# Reading a nanobody interface, one replacement at a time

## The target, the binder and the starting pose

The target is a DUF4124 domain-containing protein from Pseudomonadaceae, and the sequence used here may be only one domain of it. The binder is a nanobody, a single antibody domain of 114 residues. Residues are numbered sequentially along each chain, not by an antibody numbering scheme.

Target sequence: MRILLLLACCGLSLPLQAEIYRWVDANGQVHFGERPRPGAETVEVRPQVIERDQRMRDGEADMQRLYEVRTAEREQRNAQLAERRRQQNARCQQLQQRLADFQRRTYWYEEDAQGRQVEVSPARVREAEAAVRQQIAEQC

Starting binder sequence: QVQLVESGGGLVQAEGSLRLSCLVSGDTSGYKSEGWYRQAPGKQREFVARINNYFIILYADSVRGRFTISKDNSKKTLYLQMGSLQPEDTAVYYCRLKSGGDYWGQGTQVTVSS

A model of the two together, with the target as the first chain:
């Protein structure tokens, strides 16, 4: 049916209709408006004589679309929260591994301002280990 | 793509304090160290401070005891707390991230008046 309508576009004039756009904001909420926006989809509107059965079917379709968008918004929000948890877990694993390295490595070296490798004093190593422990306590 | 954005620069009186921030965004896989460099007018860019993945810190001798580098991994932010500022600390301060690549910020102006 839709393919035949596209093929017959030369002979038909459709009434000018106000376009309604639907989009999902950064918080996952659905909006409707008359202005085009990035990612917005047009909502098809047909000016017809409305029957009682058609009004009920249109209302049910609208409610289904809103439910689907709300479900998609919740799934997107849950995916964003899961990604934040994965990133935090990865940071915490890296910090724990660095802390374990202080127990494993005896000698520590770092480049000085001239690019030469110099041994890091035990006091500076203890300060660095304490800083890692503090990051773990604050972020893990 | 990695991006570094410095902030917190400005005009300050001698003996004053400033705190610089560097927001790190993008993929930083394999990064090894983060640091601050500065360039005064007519001079070469010089090292100020560096902190690595193990929080091992190095300072240039000219700033040791006055400046403190720190980082907050949860905010992806590198800090430079500058105290006891002197006119010779006047420079553009650059954030640097050394990882698989070598990345620099655009710089923030610090001006210390007498």
């Amino acid at each position: 049916m839709r393919i035949l309508l596209l093929l017959a576009c030369c002979g038909l004039s459709l009434p000018l209709q106000a376009e309604i756009y639907r989009w999902v904001d950064a918080n996952g909420q659905v909006h409707f408006g008359e202005r085009p926006r990035p990612g917005a989809e047009t909502v098809e509107v047909r000016p017809q004589v409305i029957e009682r059965d058609q009004r009920m079917r249109d209302g049910e379709a609208d409610m289904q679309r809103l439910y689907e968008v709300r479900t998609a918004e919740r799934e997107q929000r849950n995916a964003q929260l899961a990604e934040r948890r994965r990133q935090q877990n990865a940071r915490c694993q890296q910090l724990q591994q660095r802390l374990a390295d202080f127990q494993r490595r005896t000698y520590w070296y770092e480049e000085d301002a001239q690019g030469r490798q110099v041994e890091v004093s035990p006091a500076r190593v203890r300060e660095a280990e304490a800083a890692v422990r503090q990051q773990i306590a604050e972020q893990c | 793509q990695v991006q570094l954005v410095e902030s917190g620069g400005g005009l300050v009186q001698a003996e004053g304090s400033l705190r610089l921030s560097c927001l790190v965004s993008g993929d930083t896989s394999g990064y090894k160290s983060e640091g601050w460099y500065r360039q005064a007018p007519g001079k070469q860019r010089e090292f100020v401070a560096r902190i690595n993945n193990y929080f091992i810190i190095l300072y240039a001798d000219s700033v040791r005891g006055r400046f403190t580098i720190s980082k907050d991994n949860s905010k992806k932010t590198l800090y430079l707390q500058m105290g006891s500022l002197q006119p010779e600390d006047t420079a553009v301060y650059y954030c640097r991230l050394k990882s698989g690549g070598d990345y620099w910020g655009q710089g923030t102006q610090v001006t210390v008046s007498s």

Everything below is computed, not measured: the complexes were built by a model, and each replacement's effect on binding was predicted by scoring those modelled interfaces. Whether any of these designs binds in reality is unknown.

In the starting pose, the second binding loop, CDR2, did most of the work. Binder Phe55 sat on a largely greasy helical patch of the target, formed by Ala128, Ala131, Val132 and Gln135. Tyr54 lay against target Arg98, Asp101, Phe102 and Trp108, with a hydrogen bond to Asp101. Ile56 packed on Trp108 and Val120. Asn53 touched Arg98 and also hydrogen-bonded to it through its backbone, while the backbone of Ile57 did the same with Arg124. Arg50 reached the backbone of Glu111, and Leu58 rested on Asp112. Outside the loop, framework residues Asp72 and Ser74 met Gln139.

Two features of the target are worth remembering: a greasy helical surface, and a strand carrying three acids in a row, Glu110, Glu111 and Asp112. In each round, a variant was compared with the parent, the best design so far.

## Round 1: Asn53Leu/Ile57Asp

The Asn53Leu/Ile57Asp variant's predicted grip on the target was looser than the parent's, so the parent stayed as it was. Both positions are in CDR2. Asn53 had packed on target Arg98, and each residue had offered a backbone hydrogen bond, Asn53 to Arg98 and Ile57 to Arg124. Neither new side chain could be placed reliably. Leucine gives up asparagine's polarity beside a charged arginine, which may have hurt, but this pair alone cannot show which replacement mattered.

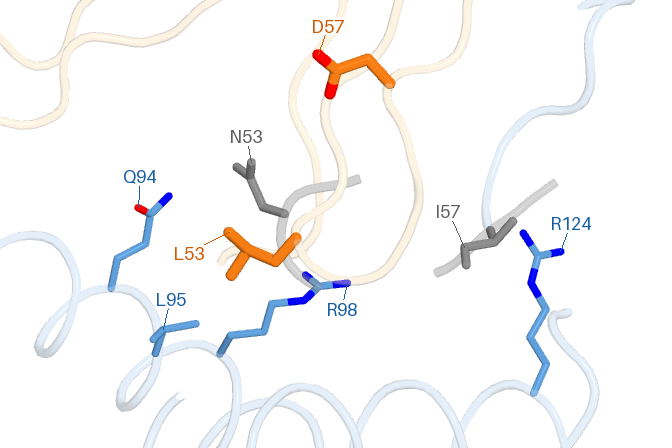
Asn53Leu/Ile57Asp near target residues Gln94, Leu95, Arg98 and Arg124, with the old side chains in gray, the new ones in orange and the target's residues in blue. Only one of the repeated predictions is pictured each time, with dashes for its possible hydrogen bonds; the text counts only contacts that most of the models share.

## Round 2: Phe55Val

Phe55Val was predicted to disfavor complex formation strongly, and the parent was kept. Phe55 had covered target residues Ala128, Ala131, Val132 and Gln135. Valine is also greasy, but it is much smaller and has no aromatic ring. It probably covered less of the patch, although the model gave no dependable position for it.

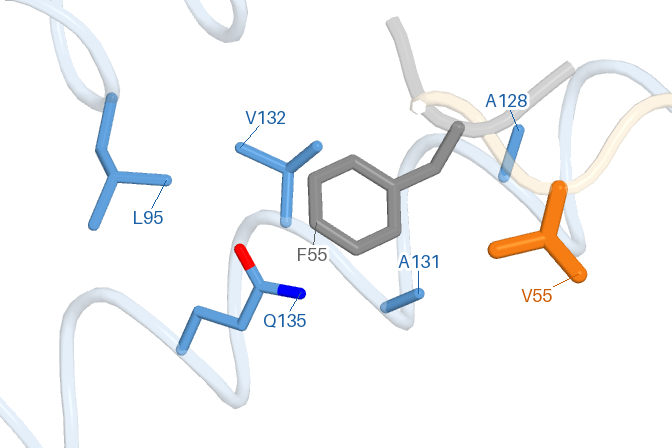
Phe55Val beside target residues Leu95, Ala128, Ala131, Val132 and Gln135.

## Round 3: Ile57Asp

Introduced into this binder by itself, Ile57Asp was predicted to impair binding badly, and the parent did not change. This was one half of the first pair, now isolated, and it ranked far below the parent. Ile57's listed contact was a backbone hydrogen bond to target Arg124, which a new side chain does not remove directly. An acid near an arginine might even look attractive on paper. The contacts do not explain the loss, and the pose of Asp57 was uncertain.

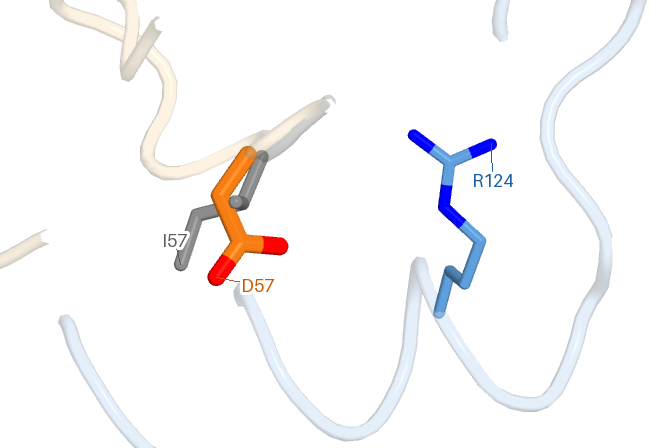
Ile57Asp near target Arg124, with the variant laid onto the earlier design's pose.

## Round 4: Ile57Leu

Swapped into the parent, the Ile57Leu change was predicted to impair binding, so it was not carried forward. Leucine has the same size and greasiness as isoleucine but a different branching pattern. The backbone contact with target Arg124 was again the only one on record, and the new residue had no trustworthy placement. The contacts offer no clear reason, though the result suggests that position 57 is sensitive even to a mild change of shape.

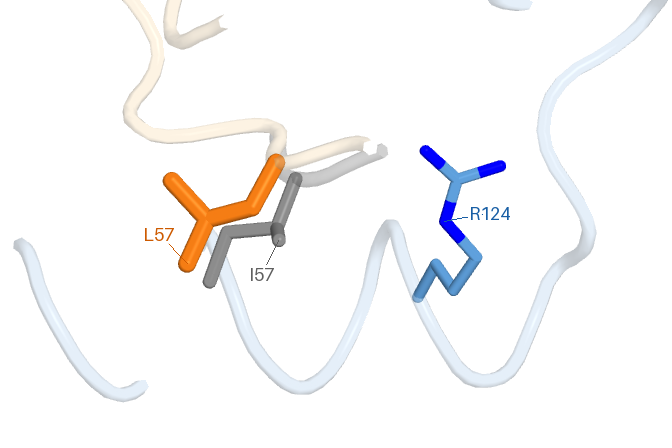
Ile57Leu near target Arg124.

## Round 5: Asn53Gln

The predicted effect of Asn53Gln on binding, judged against the parent, was a reduction, and the parent stood. Glutamine keeps asparagine's amide group but carries it on a longer side chain. Asn53 had packed on target Arg98 while its backbone hydrogen-bonded to the same residue. The extra length may have fitted less well there, but this is tentative, because Gln53 was not confidently placed.

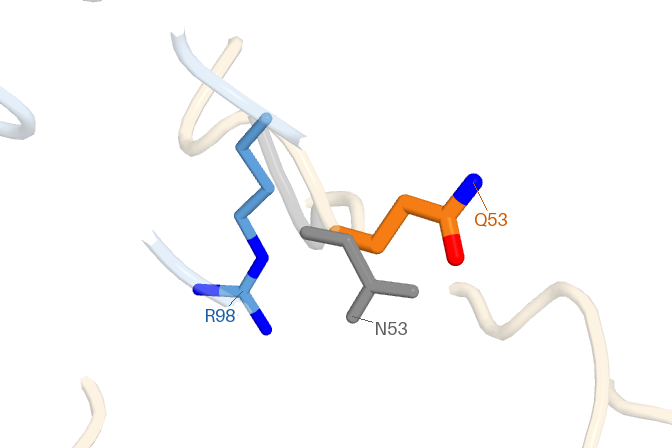
Asn53Gln beside target Arg98.

## Round 6: Tyr54Trp

The Tyr54Trp variant's modelled grip on the target was much looser than before, leaving the parent in place. Tyr54 had done two jobs: it packed against target Arg98, Asp101, Phe102 and Trp108, and it hydrogen-bonded to Asp101. Tryptophan is aromatic too, but it is bulkier and lacks tyrosine's hydroxyl. Either difference could have cost binding, and no reliable pose was available to separate them.

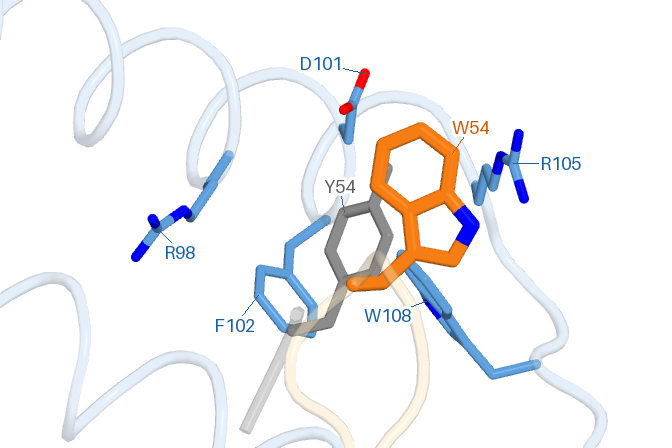
Tyr54Trp among target residues Arg98, Asp101, Phe102, Arg105 and Trp108.

## Round 7: Phe55Tyr/Ile57Leu

Phe55Tyr/Ile57Leu was predicted to disfavor complex formation by a wide margin, and the parent was retained. Ile57Leu had already lowered the ranking alone, though less severely. Phe55Tyr keeps the ring but adds a polar hydroxyl, which may suit the greasy patch around target Ala128, Ala131 and Val132 poorly. That would fit the larger drop, but the pair does not prove it, and neither new side chain was placed with confidence.

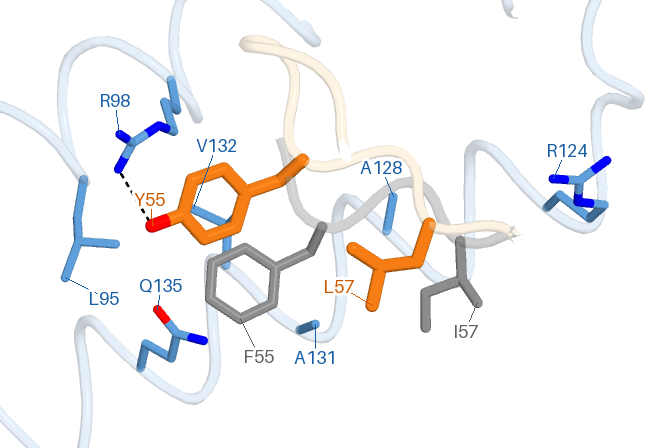
Phe55Tyr/Ile57Leu near target residues Leu95, Arg98, Arg124, Ala128, Ala131, Val132 and Gln135.

## Round 8: Leu58Met/Lys98Arg

Introduced together, Leu58Met/Lys98Arg was predicted to improve binding greatly, and this variant became the new parent. Leu58, at the end of CDR2, had packed on target Asp112; Met58 packed on Glu110 instead. In CDR3, the binder's Lys98 had made no steady contact, whereas its replacement, Arg98, formed a salt bridge with target Glu111. Opposite charges plausibly helped, but the two replacements were never tested apart, so the gain belongs to the pair. It came despite a small loss elsewhere: Asn53 no longer packed firmly on the target's own Arg98.

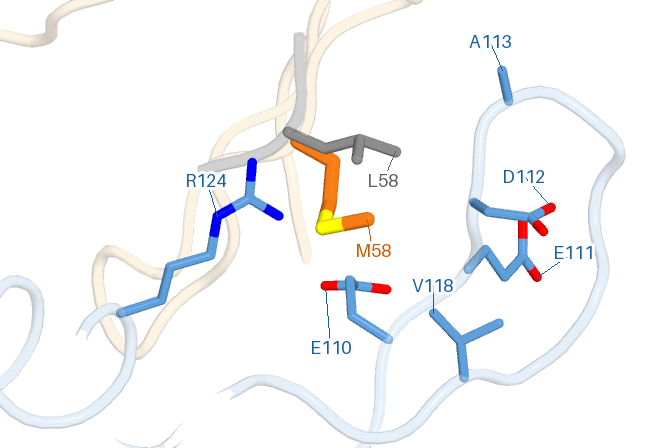
Leu58Met near target residues Glu110, Glu111, Asp112, Ala113, Val118 and Arg124.

## Round 9: Asn53Asp/Phe55Tyr

Swapped into the new parent, the Asn53Asp/Phe55Tyr change was predicted to impair binding severely, so neither replacement was kept. In this parent, Asn53 made only glancing contact with target Arg98, and Phe55 packed on Ala131, Val132 and Gln135. An acid facing an arginine is sensible chemistry, while a hydroxyl on a greasy patch is less so. The pair could not say which replacement was responsible, and both side chains lacked a dependable pose.

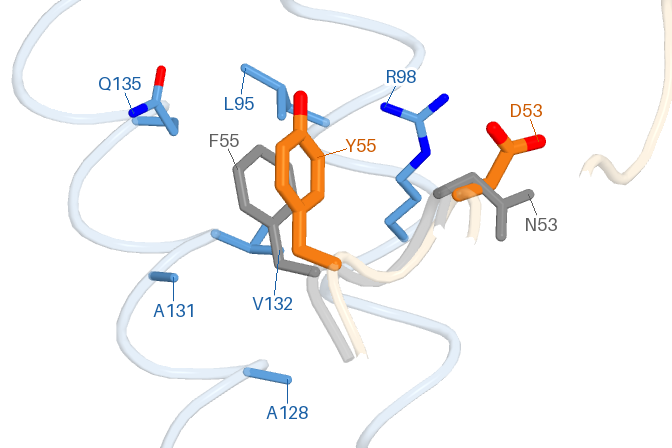
Asn53Asp/Phe55Tyr near target residues Leu95, Arg98, Ala128, Ala131, Val132 and Gln135.

## Round 10: Arg50Lys/Ile56Leu

The predicted effect of Arg50Lys/Ile56Leu, judged against the parent, was a large reduction, and the parent was unchanged. Arg50 now made a salt bridge with target Glu110 as well as its hydrogen bond to the backbone of Glu111. Ile56 packed on Trp108 and Val120. Lysine keeps the positive charge but offers fewer hydrogen-bonding groups than arginine, which may have mattered. Leucine changes only the shape of a greasy side chain. Their shares of the loss cannot be divided, and neither was confidently positioned.

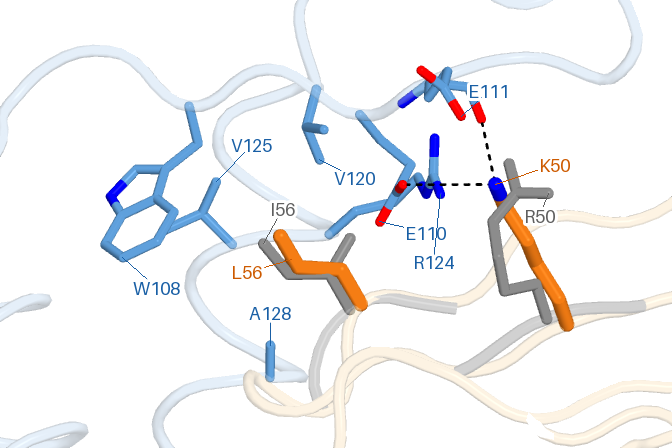
Arg50Lys/Ile56Leu near target residues Trp108, Glu110, Glu111, Val120, Arg124, Val125 and Ala128.

## Round 11: Tyr54Leu

The Tyr54Leu variant's predicted grip on the target was far looser than before, and the parent remained. Leucine is greasy but has neither a ring nor a hydroxyl. It therefore probably gave up both parts of Tyr54's role: the broad packing over target Arg98, Asp101, Phe102 and Trp108, and the hydrogen bond to Asp101. No reliable pose for Leu54 was available to check this.

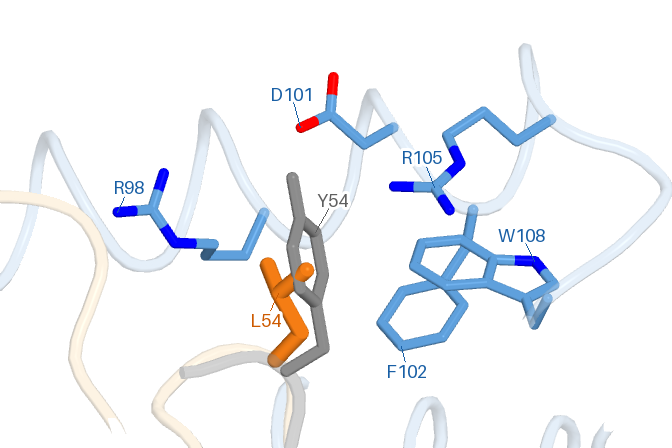
Tyr54Leu among target residues Arg98, Asp101, Phe102, Arg105 and Trp108, with the variant laid onto the earlier design's pose.

## Round 12: Asn53Asp

Asn53Asp alone was predicted to favor complex formation strongly, and it was carried forward into a new parent. Asn53 had barely met target Arg98; Asp53 packed on it and formed a salt bridge. The simplest inference is that a negative charge suits this arginine better than a neutral amide. Nearby, Ile56 gained packing on target Glu110, while Arg50 lost its salt bridge to that residue. The result also sheds light on the earlier pair with Phe55Tyr: since Asn53Asp helped by itself, the tyrosine was probably what sank that combination.

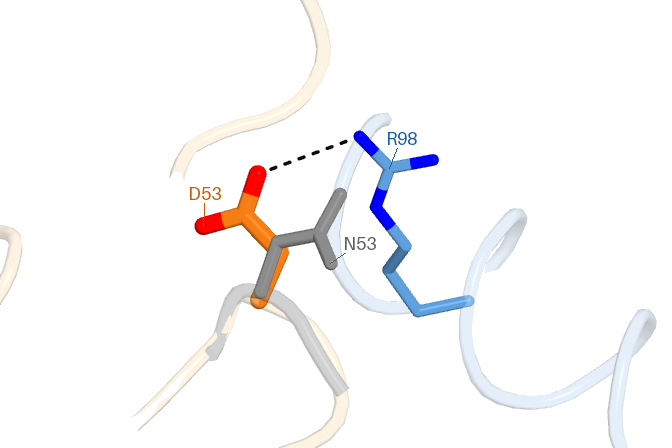
Asn53Asp beside target Arg98.

## Round 13: Asp53Tyr

Introduced into this binder, Asp53Tyr was predicted to impair binding heavily, so Asp53 stayed. Tyrosine still packed on target Arg98 and made a backbone hydrogen bond to it, and binder Asn52 gained packing on Glu110. What disappeared was the salt bridge. Contact with the arginine was apparently not enough, and losing the opposite charge is the likeliest reason.

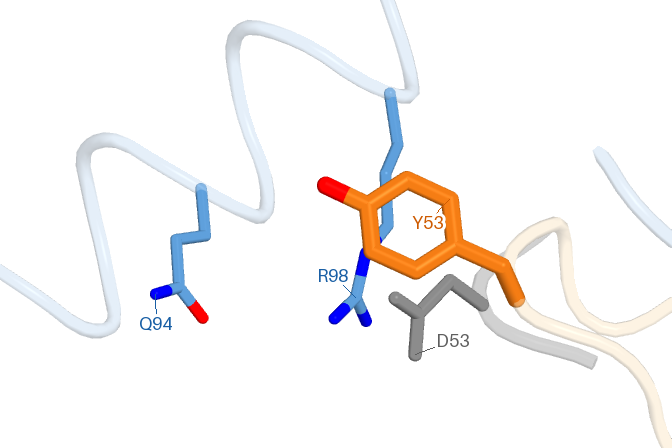
Asp53Tyr near target residues Gln94 and Arg98.

## Round 14: Tyr31Ile/Tyr54Met

Swapped into the parent, the Tyr31Ile/Tyr54Met change was predicted to impair binding greatly, and it was dropped. Tyr31, in CDR1, had only brushed target Arg98, whereas Tyr54 still held its packing and its hydrogen bond to Asp101. Methionine is flexible and greasy, with no ring or hydroxyl, so losing Tyr54 may well account for much of the damage. The pair leaves that unproven, and both poses were uncertain.

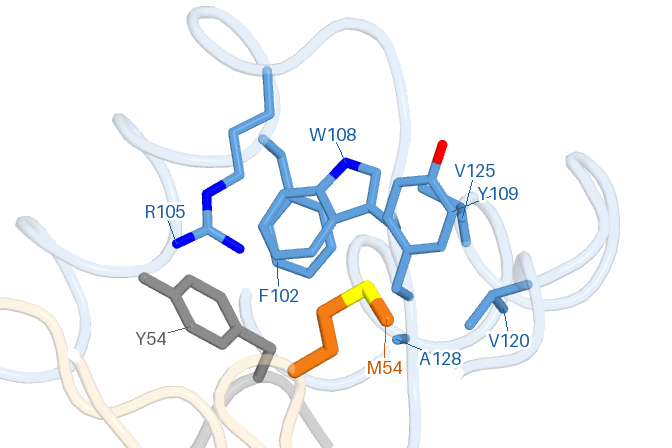
Tyr54Met near target residues Phe102, Arg105, Trp108, Tyr109, Val120, Val125 and Ala128.

## Round 15: Phe55Ala/Ile56Tyr

The predicted effect of Phe55Ala/Ile56Tyr, judged against the parent, was a large reduction, and the parent was kept. Alanine removes nearly all of the side chain that had covered target Ala131, Val132 and Gln135. Tyrosine puts a larger, more polar group where Ile56 had packed on Trp108, Glu110 and Val120. Either could have hurt; the pair does not tell them apart, and neither residue had a firm placement.

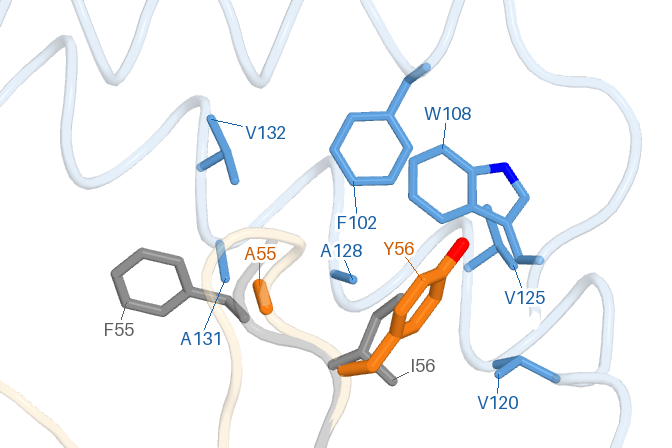
Phe55Ala/Ile56Tyr near target residues Phe102, Trp108, Val120, Val125, Ala128, Ala131 and Val132, with the variant laid onto the earlier design's pose.

## Round 16: Arg50Asn

The Arg50Asn variant's predicted grip on the target was looser than before, and the parent was retained. Arg50's side chain had hydrogen-bonded to the backbone of target Glu111. Asparagine is shorter and uncharged, and it made no steady contact with the target, probably because it could not reach.

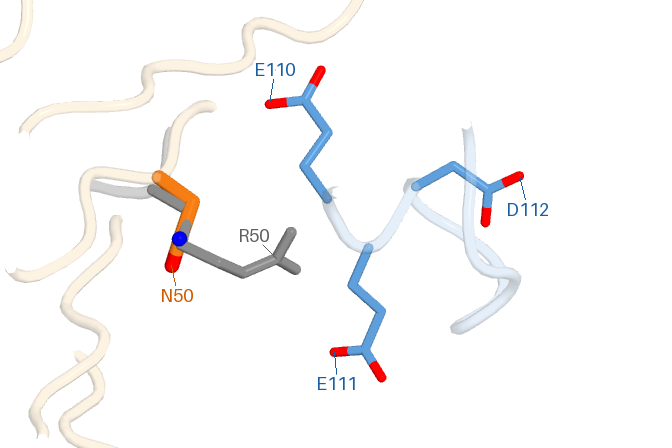
Arg50Asn near target residues Glu110, Glu111 and Asp112.

## The final design

The best design overall was the parent from round 12, which carried Leu58Met, Lys98Arg and Asn53Asp. It was predicted to bind far better than the starting design.

Final binder sequence: QVQLVESGGGLVQAEGSLRLSCLVSGDTSGYKSEGWYRQAPGKQREFVARINDYFIIMYADSVRGRFTISKDNSKKTLYLQMGSLQPEDTAVYYCRLRSGGDYWGQGTQVTVSS

Its modelled interface was confident. It kept the Tyr54, Phe55 and Ile56 packing and added salt bridges from binder Asp53 to target Arg98 and from binder Arg98 to target Glu111. Asn52 hydrogen-bonded to Glu110, and Phe47 packed on Ala113.

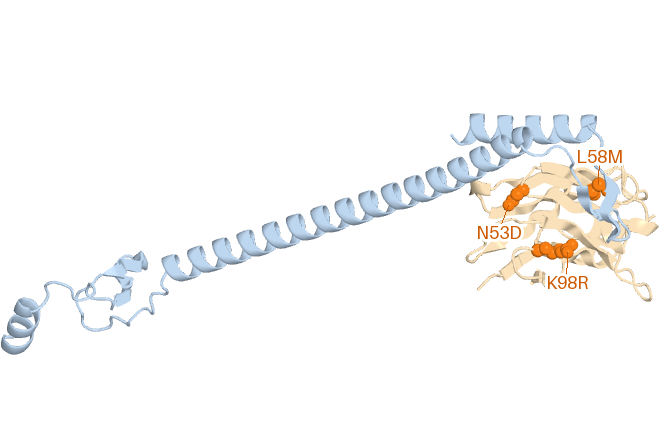
The whole final complex, with the target in pale blue, the binder in pale orange and the side chains that differ from the start as orange spheres.

## What this target wants from a binder

The predictions favor a greasy, aromatic core with matched charges around it. At position 55, they favor phenylalanine over the helical patch: valine alone fell far behind, and tyrosine and alanine did so in combinations. At position 54, they favor tyrosine, which unites a ring with a hydrogen bond to target Asp101. Tryptophan and leucine each lost badly alone, as did methionine alongside a second replacement.

Position 53 faces target Arg98 and favors an acid. Aspartate gained greatly, while glutamine and tyrosine lost, as did leucine in a pair. Position 50 favors arginine, which reaches the acidic strand; asparagine was worse, and lysine failed only in company, so its own effect is unsettled. The methionine at 58 and arginine at 98 are best treated as a unit, with the new salt bridge to Glu111 a plausible but unproven source of their gain.

Isoleucine is the safe choice at 56 and 57, for different reasons. At 56 it packs well, but its replacements were tested only in pairs. At 57 both single replacements hurt, and the contacts do not say why. Above all, the predictions advise against shrinking the aromatic residues, adding polarity over the greasy patch, or leaving target Arg98 without an opposite charge.